# Reading a nanobody interface on a cupin domain

The surface this nanobody covers has two neighbouring parts: a loop rich in proline and tryptophan, and a strand whose backbone offers hydrogen bonds. Both belong to a ChrR-like cupin domain-containing protein from Micromonosporaceae. Every structure and binding outcome here comes from computation rather than experiment.

Target sequence: MDRLTMLDSAEIDRLPWWPVPGCPGVAAKDLWSAGDQHDALISYRPGCCTPGRPHLTAHQHIWVVAGSAMIAGRTAAAGSYLHVPPRTAHPITAGPQGCLLLQIHRPLPHGGEHPPTLG

Starting nanobody: QVQLVESGGGLVQAGGSLRLSCTASGRTFSIKAMAWFRQAPGKEREFLATVIVSTDKTYYMDSVKGRFTISRDKGKNTVYLQMDSLKPEDTAVYYCTAKVRDGPAKHYWGQGTQVTVSS

The predicted pose of the binder on its target:
């Protein structure tokens, strides 16, 4: 059966950053997954962006851990939360100090193909 | 647990080729992706290329695209890095890593294999 799990800060620091394809200056660090579900930290260098293409069947939850980002015409500073429903575009541009986001990806239960880990 | 062993490093003249191998053992059914990184003296460890186990999709850093090819044997937990047109600036310790699926993120690293490119 599933157990409670924890990654402490030292363990997270030792995980490697993997570049996000097609998004210069953006990298991801996986934290957890189960099937098509996954949680990751996404790091943006200053001014770097992701297109935020709509996810057909997935909800995403995004927490700004550090720095700031422009999302949907609004500046989101550290501590901000965003819910992205299915079929919703969410382009993200990091602010002048860059940003670190926690992204939680939850597809609807249709057994579909796992979408790419691009925002 | 997963153990990784790199091999195939050595001394080669500029313009030459080397093929690195990385063999995983242990709980290899859990591996989601394998990748190559390198670290030159005085520099940070640099991502080079990755292959996703379930799809065989590959991703490369621009600096090595066209010169380096990552591949794996189907049904095996062995990954290769074919390095062609080698330059002195490719001199580094090359590391294999494996990212495991499901649950909290874990990465495993080999001990590295030295590649030295002489002019």
């Amino acid at each position: 059966m599933d157990r409670l799990t924890m990654l402490d800060s030292a363990e997270i620091d030792r995980l490697p950053w993997w570049p996000v394809p097609g998004c210069p200056g953006v990298a991801a660090k996986d934290l957890w997954s189960a099937g098509d579900q996954h949680d990751a930290l996404i790091s943006y260098r200053p001014g770097c962006c992701t297109p935020g293409r709509p996810h057909l069947t997935a909800h995403q939850h995004i927490w700004v851990v550090a720095g700031s980002a422009m999302i949907a015409g609004r500046t989101a500073a550290a501590g901000s939360y965003l819910h992205v429903p299915p079929r919703t575009a969410h382009p993200i541009t990091a602010g002048p100090q860059g940003c670190l986001l926690l992204q939680i990806h939850r597809p609807l239960p249709h057994g579909g193909e796992h979408p790419p880990t691009l925002g | 647990q997963v153990q990784l062993v790199e091999s195939g490093g050595g001394l080669v003249q500029a313009g030459g080729s080397l093929r690195l191998s990385c063999t995983a053992s242990g709980r290899t059914f859990s591996i989601k992706a394998m990748a190559w990184f390198r670290q030159a003296p005085g520099k940070e460890r640099e991502f080079l290329a990755t292959v996703i186990v379930s799809t065989d999709k590959t991703y490369y850093m621009d600096s090595v695209k066209g010169r380096f090819t990552i591949s794996r044997d189907k049904g095996k937990n062995t990954v290769y890095l074919q390095m062609d047109s080698l330059k002195p600036e490719d001199t580094a310790v090359y590391y294999c890593t494996a990212k495991v699926r499901d649950g909290p993120a874990k990465h495993y690293w080999g001990q590295g294999t030295q590649v030295t490119v002489s002019s």

Numbering runs sequentially along each chain, with no antibody scheme. The binder's CDR3 lies along the target's strand from Asp30 to Ser33, while its framework and CDRs gather around the target's Pro16, Trp18, Pro19 and Pro21. Each variant is built on and compared with the template, the best design so far.

## Ala105→Ile and His107→Ile

In the binder's CDR3, Ala105 touches the target's Leu15, Asp30 and Leu31, with a backbone hydrogen bond to Leu31, and His107 rests against the target's Pro16 and Trp18. What do isoleucines do here?

Predicted affinity falls sharply, and no reliable pose emerges. A branched side chain may crowd the paired backbones, or the flat histidine ring may be missed.

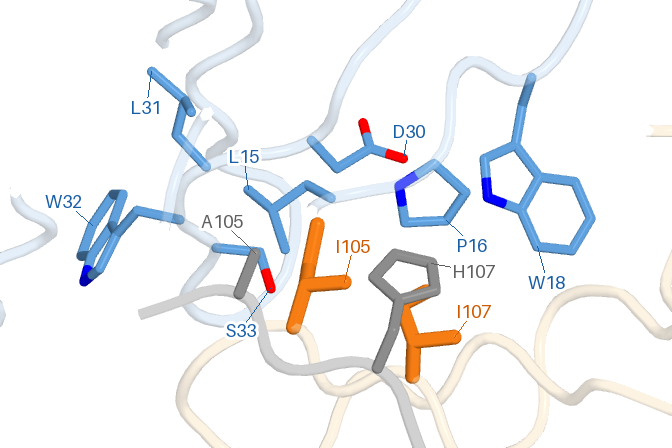
Ala105→Ile and His107→Ile near the target's Trp18 and Leu31, with old side chains gray, new ones orange and target residues blue. The close-ups each come from a single predicted structure, whose polar contacts are dashed; some don't hold up in repeat predictions, and the text doesn't count them.

## Ala35→Gly and Lys99→Phe

The binder's Ala35 (CDR1) and Lys99 (CDR3) both contact the target's Trp18, and the lysine forms a salt bridge with the target's Asp30. How do glycine and phenylalanine compare?

They are predicted to weaken binding greatly, leaving the placement uncertain. Phenylalanine cannot pair with a carboxylate and glycine offers no methyl group, so either loss could matter.

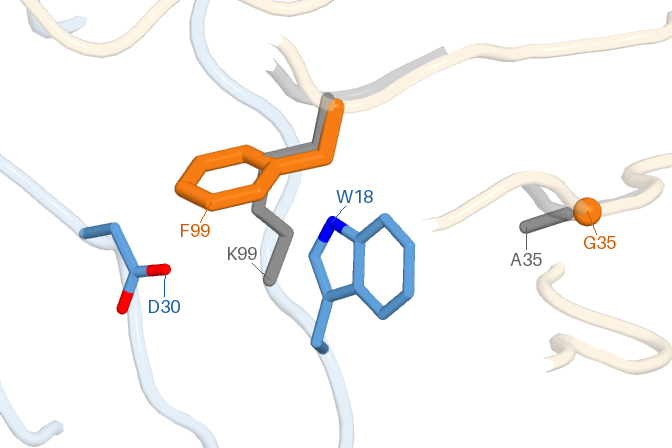
Lys99→Phe and Ala35→Gly, overlaid on the template's pose, by the target's Trp18 and Asp30.

## Asp56→Gly and Pro104→Ala

The binder's Asp56 (CDR2) has no lasting contact, while Pro104 (CDR3) leans on the target's Thr5. Does shrinking both matter?

Predicted affinity hardly moves, and the template stays. Ala104 still reaches Thr5, although the binder's Asp102 loses its hydrogen bond to the target's Gly35. The proline ring seems dispensable.

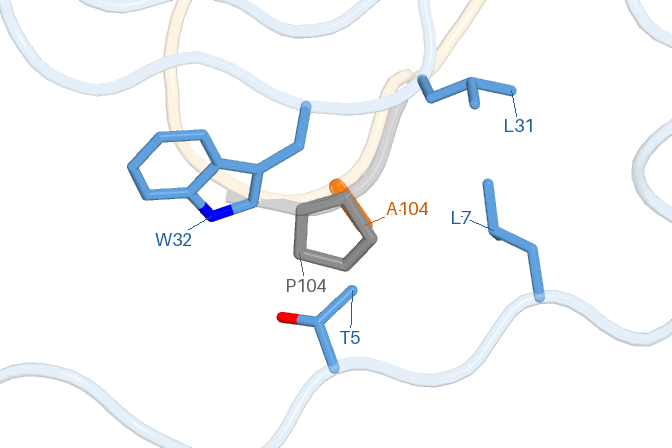
Pro104→Ala beside the target's Thr5 and Leu7.

## Tyr59→Glu and Ala105→Trp

The binder's Tyr59 (CDR2) covers the target's Pro21, and Ala105 sits against the target's Leu15, Asp30 and Leu31. What follows from a charge at one and a large ring at the other?

A steep fall in predicted affinity follows, with no dependable pose. Glutamate gives up the favorable meeting of an aromatic face with proline, and tryptophan may not fit beside the strand.

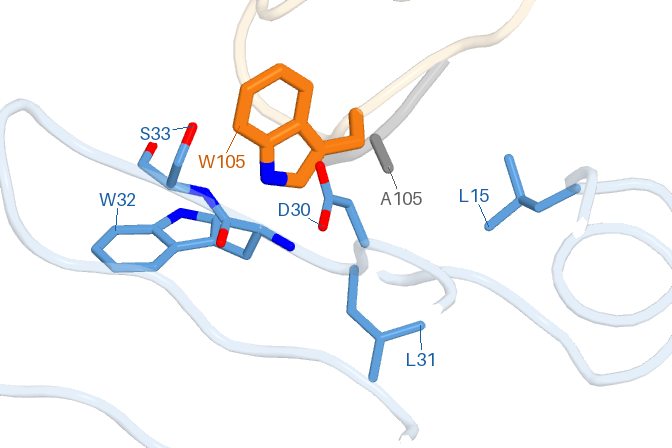
Ala105→Trp, overlaid on the template's pose, near the target's Leu15 and Leu31.

## Ala33→Gly and Lys99→Thr

The binder's Ala33 (CDR1) touches the target's Trp18, as does Lys99, the partner of the target's Asp30. How do shorter residues fare?

This variant is predicted to weaken binding severely and finds no settled position. Threonine is neutral and short, so the salt bridge is again a suspect, though the missing alanine methyl may contribute.

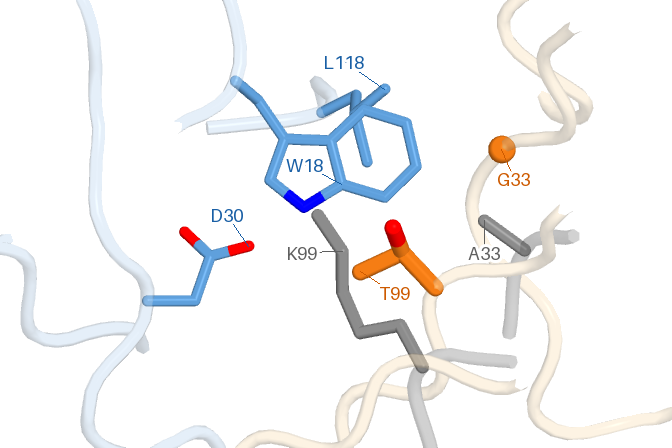
Lys99→Thr and Ala33→Gly with the target's Trp18 and Asp30.

## Gly103→Arg and His107→Arg

The binder's Gly103 (CDR3) makes a backbone-to-backbone hydrogen bond with the target's Ser33, and His107 meets the target's Pro16 and Trp18. What happens when both become arginine?

Predicted affinity drops a long way, and the model cannot place the binder with confidence. Glycine may allow a close approach that arginine prevents, and a flexible charged chain may replace histidine poorly.

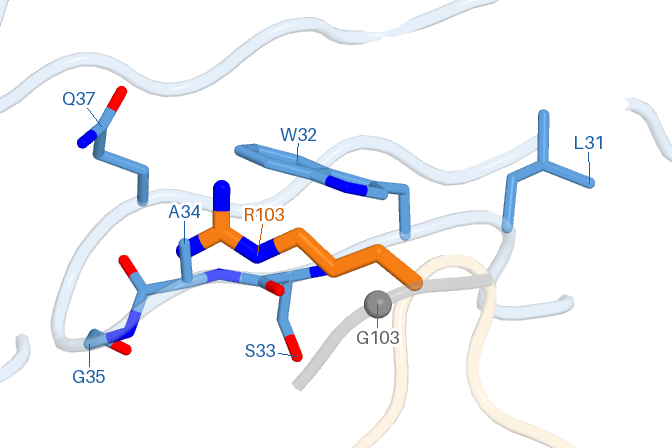
Gly103→Arg, overlaid on the template's pose, near the target's Trp32 and Ser33.

## Gly103→Asp and Pro104→Ala

The binder's Gly103 bonds to the target's Ser33, and Pro104 contacts the target's Thr5. What does aspartate followed by alanine do?

The pair is predicted to weaken binding, and the pose becomes doubtful. Because Ala104 is tolerated alongside Asp56→Gly, the aspartate is the likelier cause.

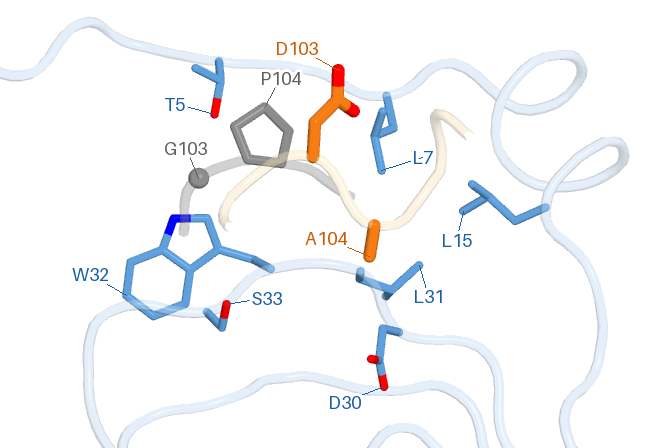
Gly103→Asp and Pro104→Ala, overlaid on the template's pose, by the target's Thr5 and Ser33.

## Gly103→Arg and Pro104→Phe

With the binder's Gly103 at the target's Ser33 and Pro104 at the target's Thr5, how does a much bulkier pair behave?

Predicted affinity falls, without a trustworthy pose. Losing glycine could be enough to explain this, so phenylalanine cannot be judged separately.

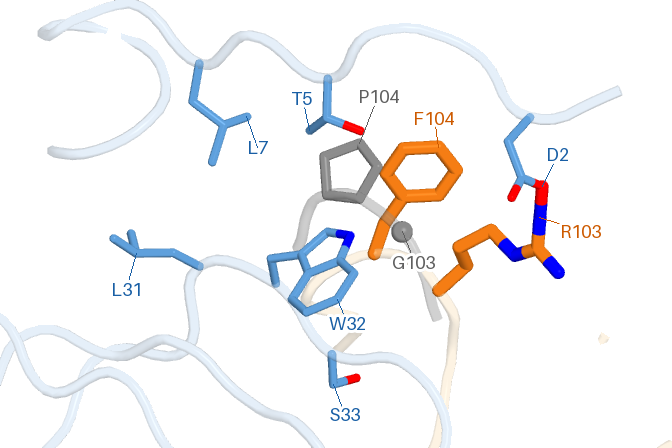
Gly103→Arg and Pro104→Phe near the target's Thr5, Leu7 and Ser33.

## Gly103→His and Pro104→Gln

Suppose these binder residues, facing the target's Ser33 and Thr5, become polar and largely uncharged. What then?

This too is predicted to weaken binding, with no clear docking position. Acidic, basic and mostly neutral residues at 103 all accompany losses, suggesting a problem of space or backbone shape rather than charge.

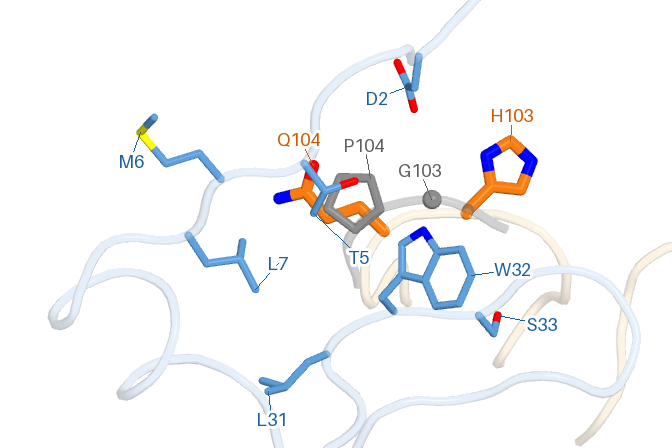
Gly103→His and Pro104→Gln near the target's Thr5 and Ser33.

## Ala35→Thr and Ala105→Leu

The binder's Ala35 touches the target's Trp18, while Ala105 nestles against the target's Leu15, Asp30 and Leu31. What does enlarging both achieve?

Predicted affinity falls heavily, and no convincing pose remains. Isoleucine, tryptophan and leucine at 105 all accompany large losses, which suggests a tight space, though each comes with a second substitution.

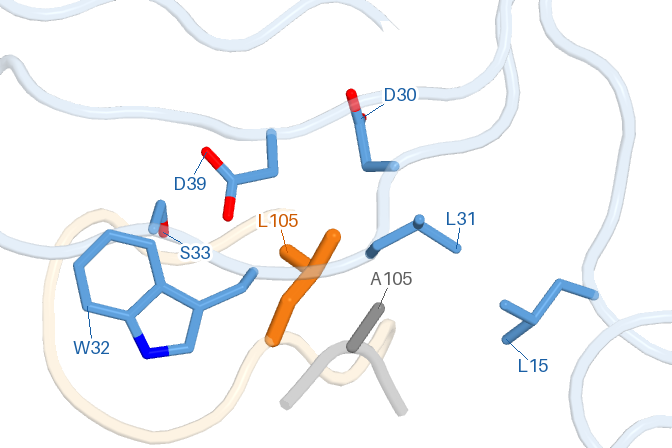
Ala105→Leu among the target's Leu15, Asp30 and Leu31.

## Lys32→Gly and Pro104→Ile

The binder's Lys32 (CDR1) only grazes the target's Asp30, and Pro104 lies on the target's Thr5. Where do glycine and isoleucine take the design?

They are predicted to strengthen binding, and this variant becomes the template. Ile104 reaches the target's Leu7 as well as Thr5, while Gly32 makes no lasting contact. The binder's framework Met61 gains contact with the target's Pro19, and its Ala105 loses contact with Asp30. Added hydrophobic packing is a plausible reason, but the two substitutions' effects cannot be separated.

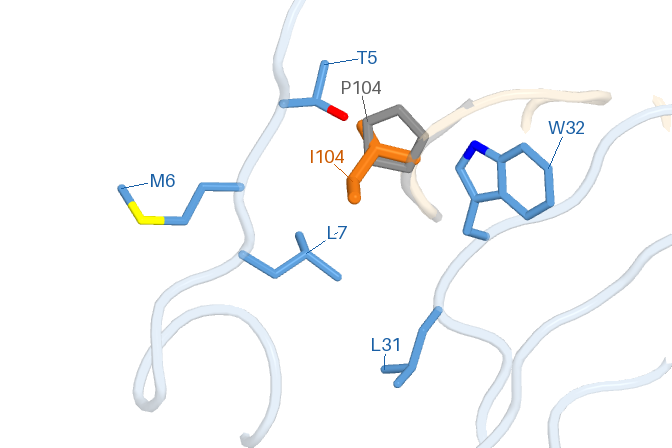
Pro104→Ile beside the target's Thr5 and Leu7.

## Ile52→Phe and Gly103→Leu

The binder's Ile52 (CDR2) has no regular partner, while Gly103 holds the backbone of the target's Ser33. How does extra hydrophobic bulk fare?

It is predicted to weaken binding drastically, and the pose is unresolved. Leucine fits the pattern of trouble at 103, although phenylalanine could also disturb CDR2.

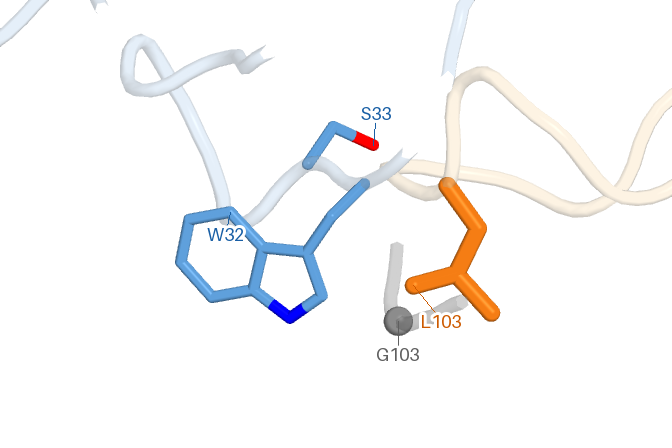
Gly103→Leu, overlaid on the template's pose, by the target's Trp32 and Ser33.

## Gly103→Ala and Ile104→Leu

Here the binder's Gly103, bonded to the target's Ser33, gains just a methyl group, and Ile104, against the target's Thr5 and Leu7, becomes its isomer. What do such conservative substitutions do?

Down goes predicted affinity, by a wide margin, and no firm pose is found. Position 103 may need a backbone conformation that only glycine adopts easily, though leucine may share responsibility.

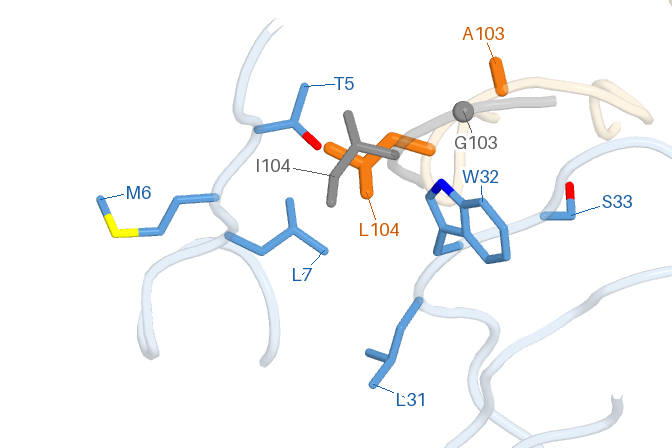
Gly103→Ala and Ile104→Leu near the target's Thr5, Leu7 and Ser33.

## Met34→Val and Ile52→Thr

Neither the binder's Met34 (CDR1) nor its Ile52 (CDR2) keeps contact with the target. Does replacing them register?

Predicted affinity rises, and both substitutions pass into the new template. Val34 merely brushes the target's Trp18, and Thr52 has no steady partner, so contacts do not explain the gain. A subtle adjustment of the binder's loops is one possibility.

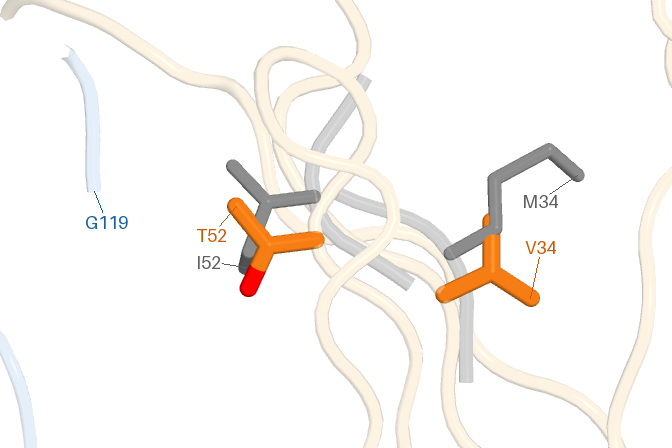
Met34→Val and Ile52→Thr, with the target's Gly119.

## Thr55→Arg and Asp102→Ile

The binder's Thr55 (CDR2) makes no persistent contact, whereas Asp102 (CDR3) hydrogen-bonds to the backbone of the target's Gly35. What comes of arginine and isoleucine?

The variant is predicted to weaken binding. Arg55 finds no partner, and Ile102 only skims the target's Ser33. A hydrocarbon side chain cannot make the hydrogen bond and may be ill-suited beside exposed polar backbone.

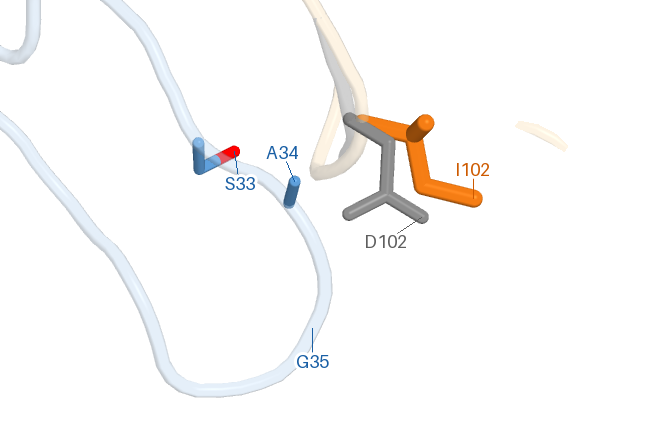
Asp102→Ile by the target's Ser33, Ala34 and Gly35.

## Thr55→Asn and Asp102→Gln

What if the binder's non-contacting Thr55 and its Asp102, bonded to the target's Gly35, both become amides?

Predicted affinity is essentially unchanged, so the template is kept. Gln102 preserves the hydrogen bond and touches the target's Ala34, while Asn55 stays out of contact. The binder's Thr97 gains contact with the target's Trp18 as its Ala33 loses it. Polarity at 102 seems to matter more than charge.

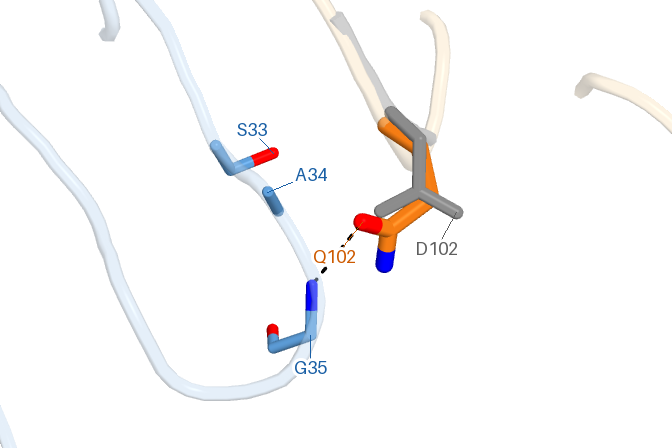
Asp102→Gln by the target's Ser33, Ala34 and Gly35.

## The resulting design

The best design carries Lys32→Gly, Met34→Val, Ile52→Thr and Pro104→Ile. It is predicted to bind far more strongly than the starting nanobody, with moderate confidence in the modelled interface.

Final sequence: QVQLVESGGGLVQAGGSLRLSCTASGRTFSIGAVAWFRQAPGKEREFLATVTVSTDKTYYMDSVKGRFTISRDKGKNTVYLQMDSLKPEDTAVYYCTAKVRDGIAKHYWGQGTQVTVSS

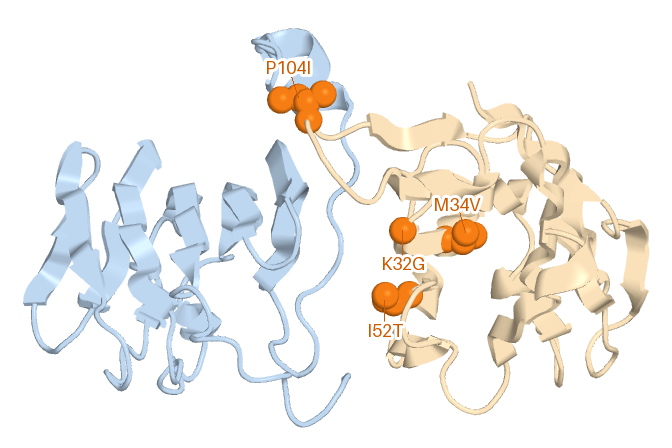
The whole final complex, with the target pale blue, the binder pale orange and side chains that differ from the start as orange spheres.

## What this target wants

On the loop side, the predictions favor enclosing the target's Trp18 with the binder's small Ala33, Ala35 and Thr50, together with Phe47, Lys99 and His107. Lys99 also supplies a positive charge for the target's Asp30. The target's prolines take mostly aromatic partners from the binder: Phe37, His107 and Trp109 at Pro16, Phe47 and Met61 at Pro19, and Tyr59 at Pro21.

Along the strand, they favor backbone hydrogen bonds from the binder's Arg101 and Gly103 to the target's Ser33, and from its Ala105 to the target's Leu31. Binder position 102 suits a polar side chain that can bond to the target's Gly35, and 104 suits isoleucine reaching the target's Thr5 and Leu7.

The predictions argue against any side chain at binder position 103, bulk at 105, a hydrophobic residue at 102, and giving up Lys99, His107, Tyr59 or the alanines beside the target's Trp18. Since substitutions always come in pairs, these preferences are inferences, best supported for glycine at 103.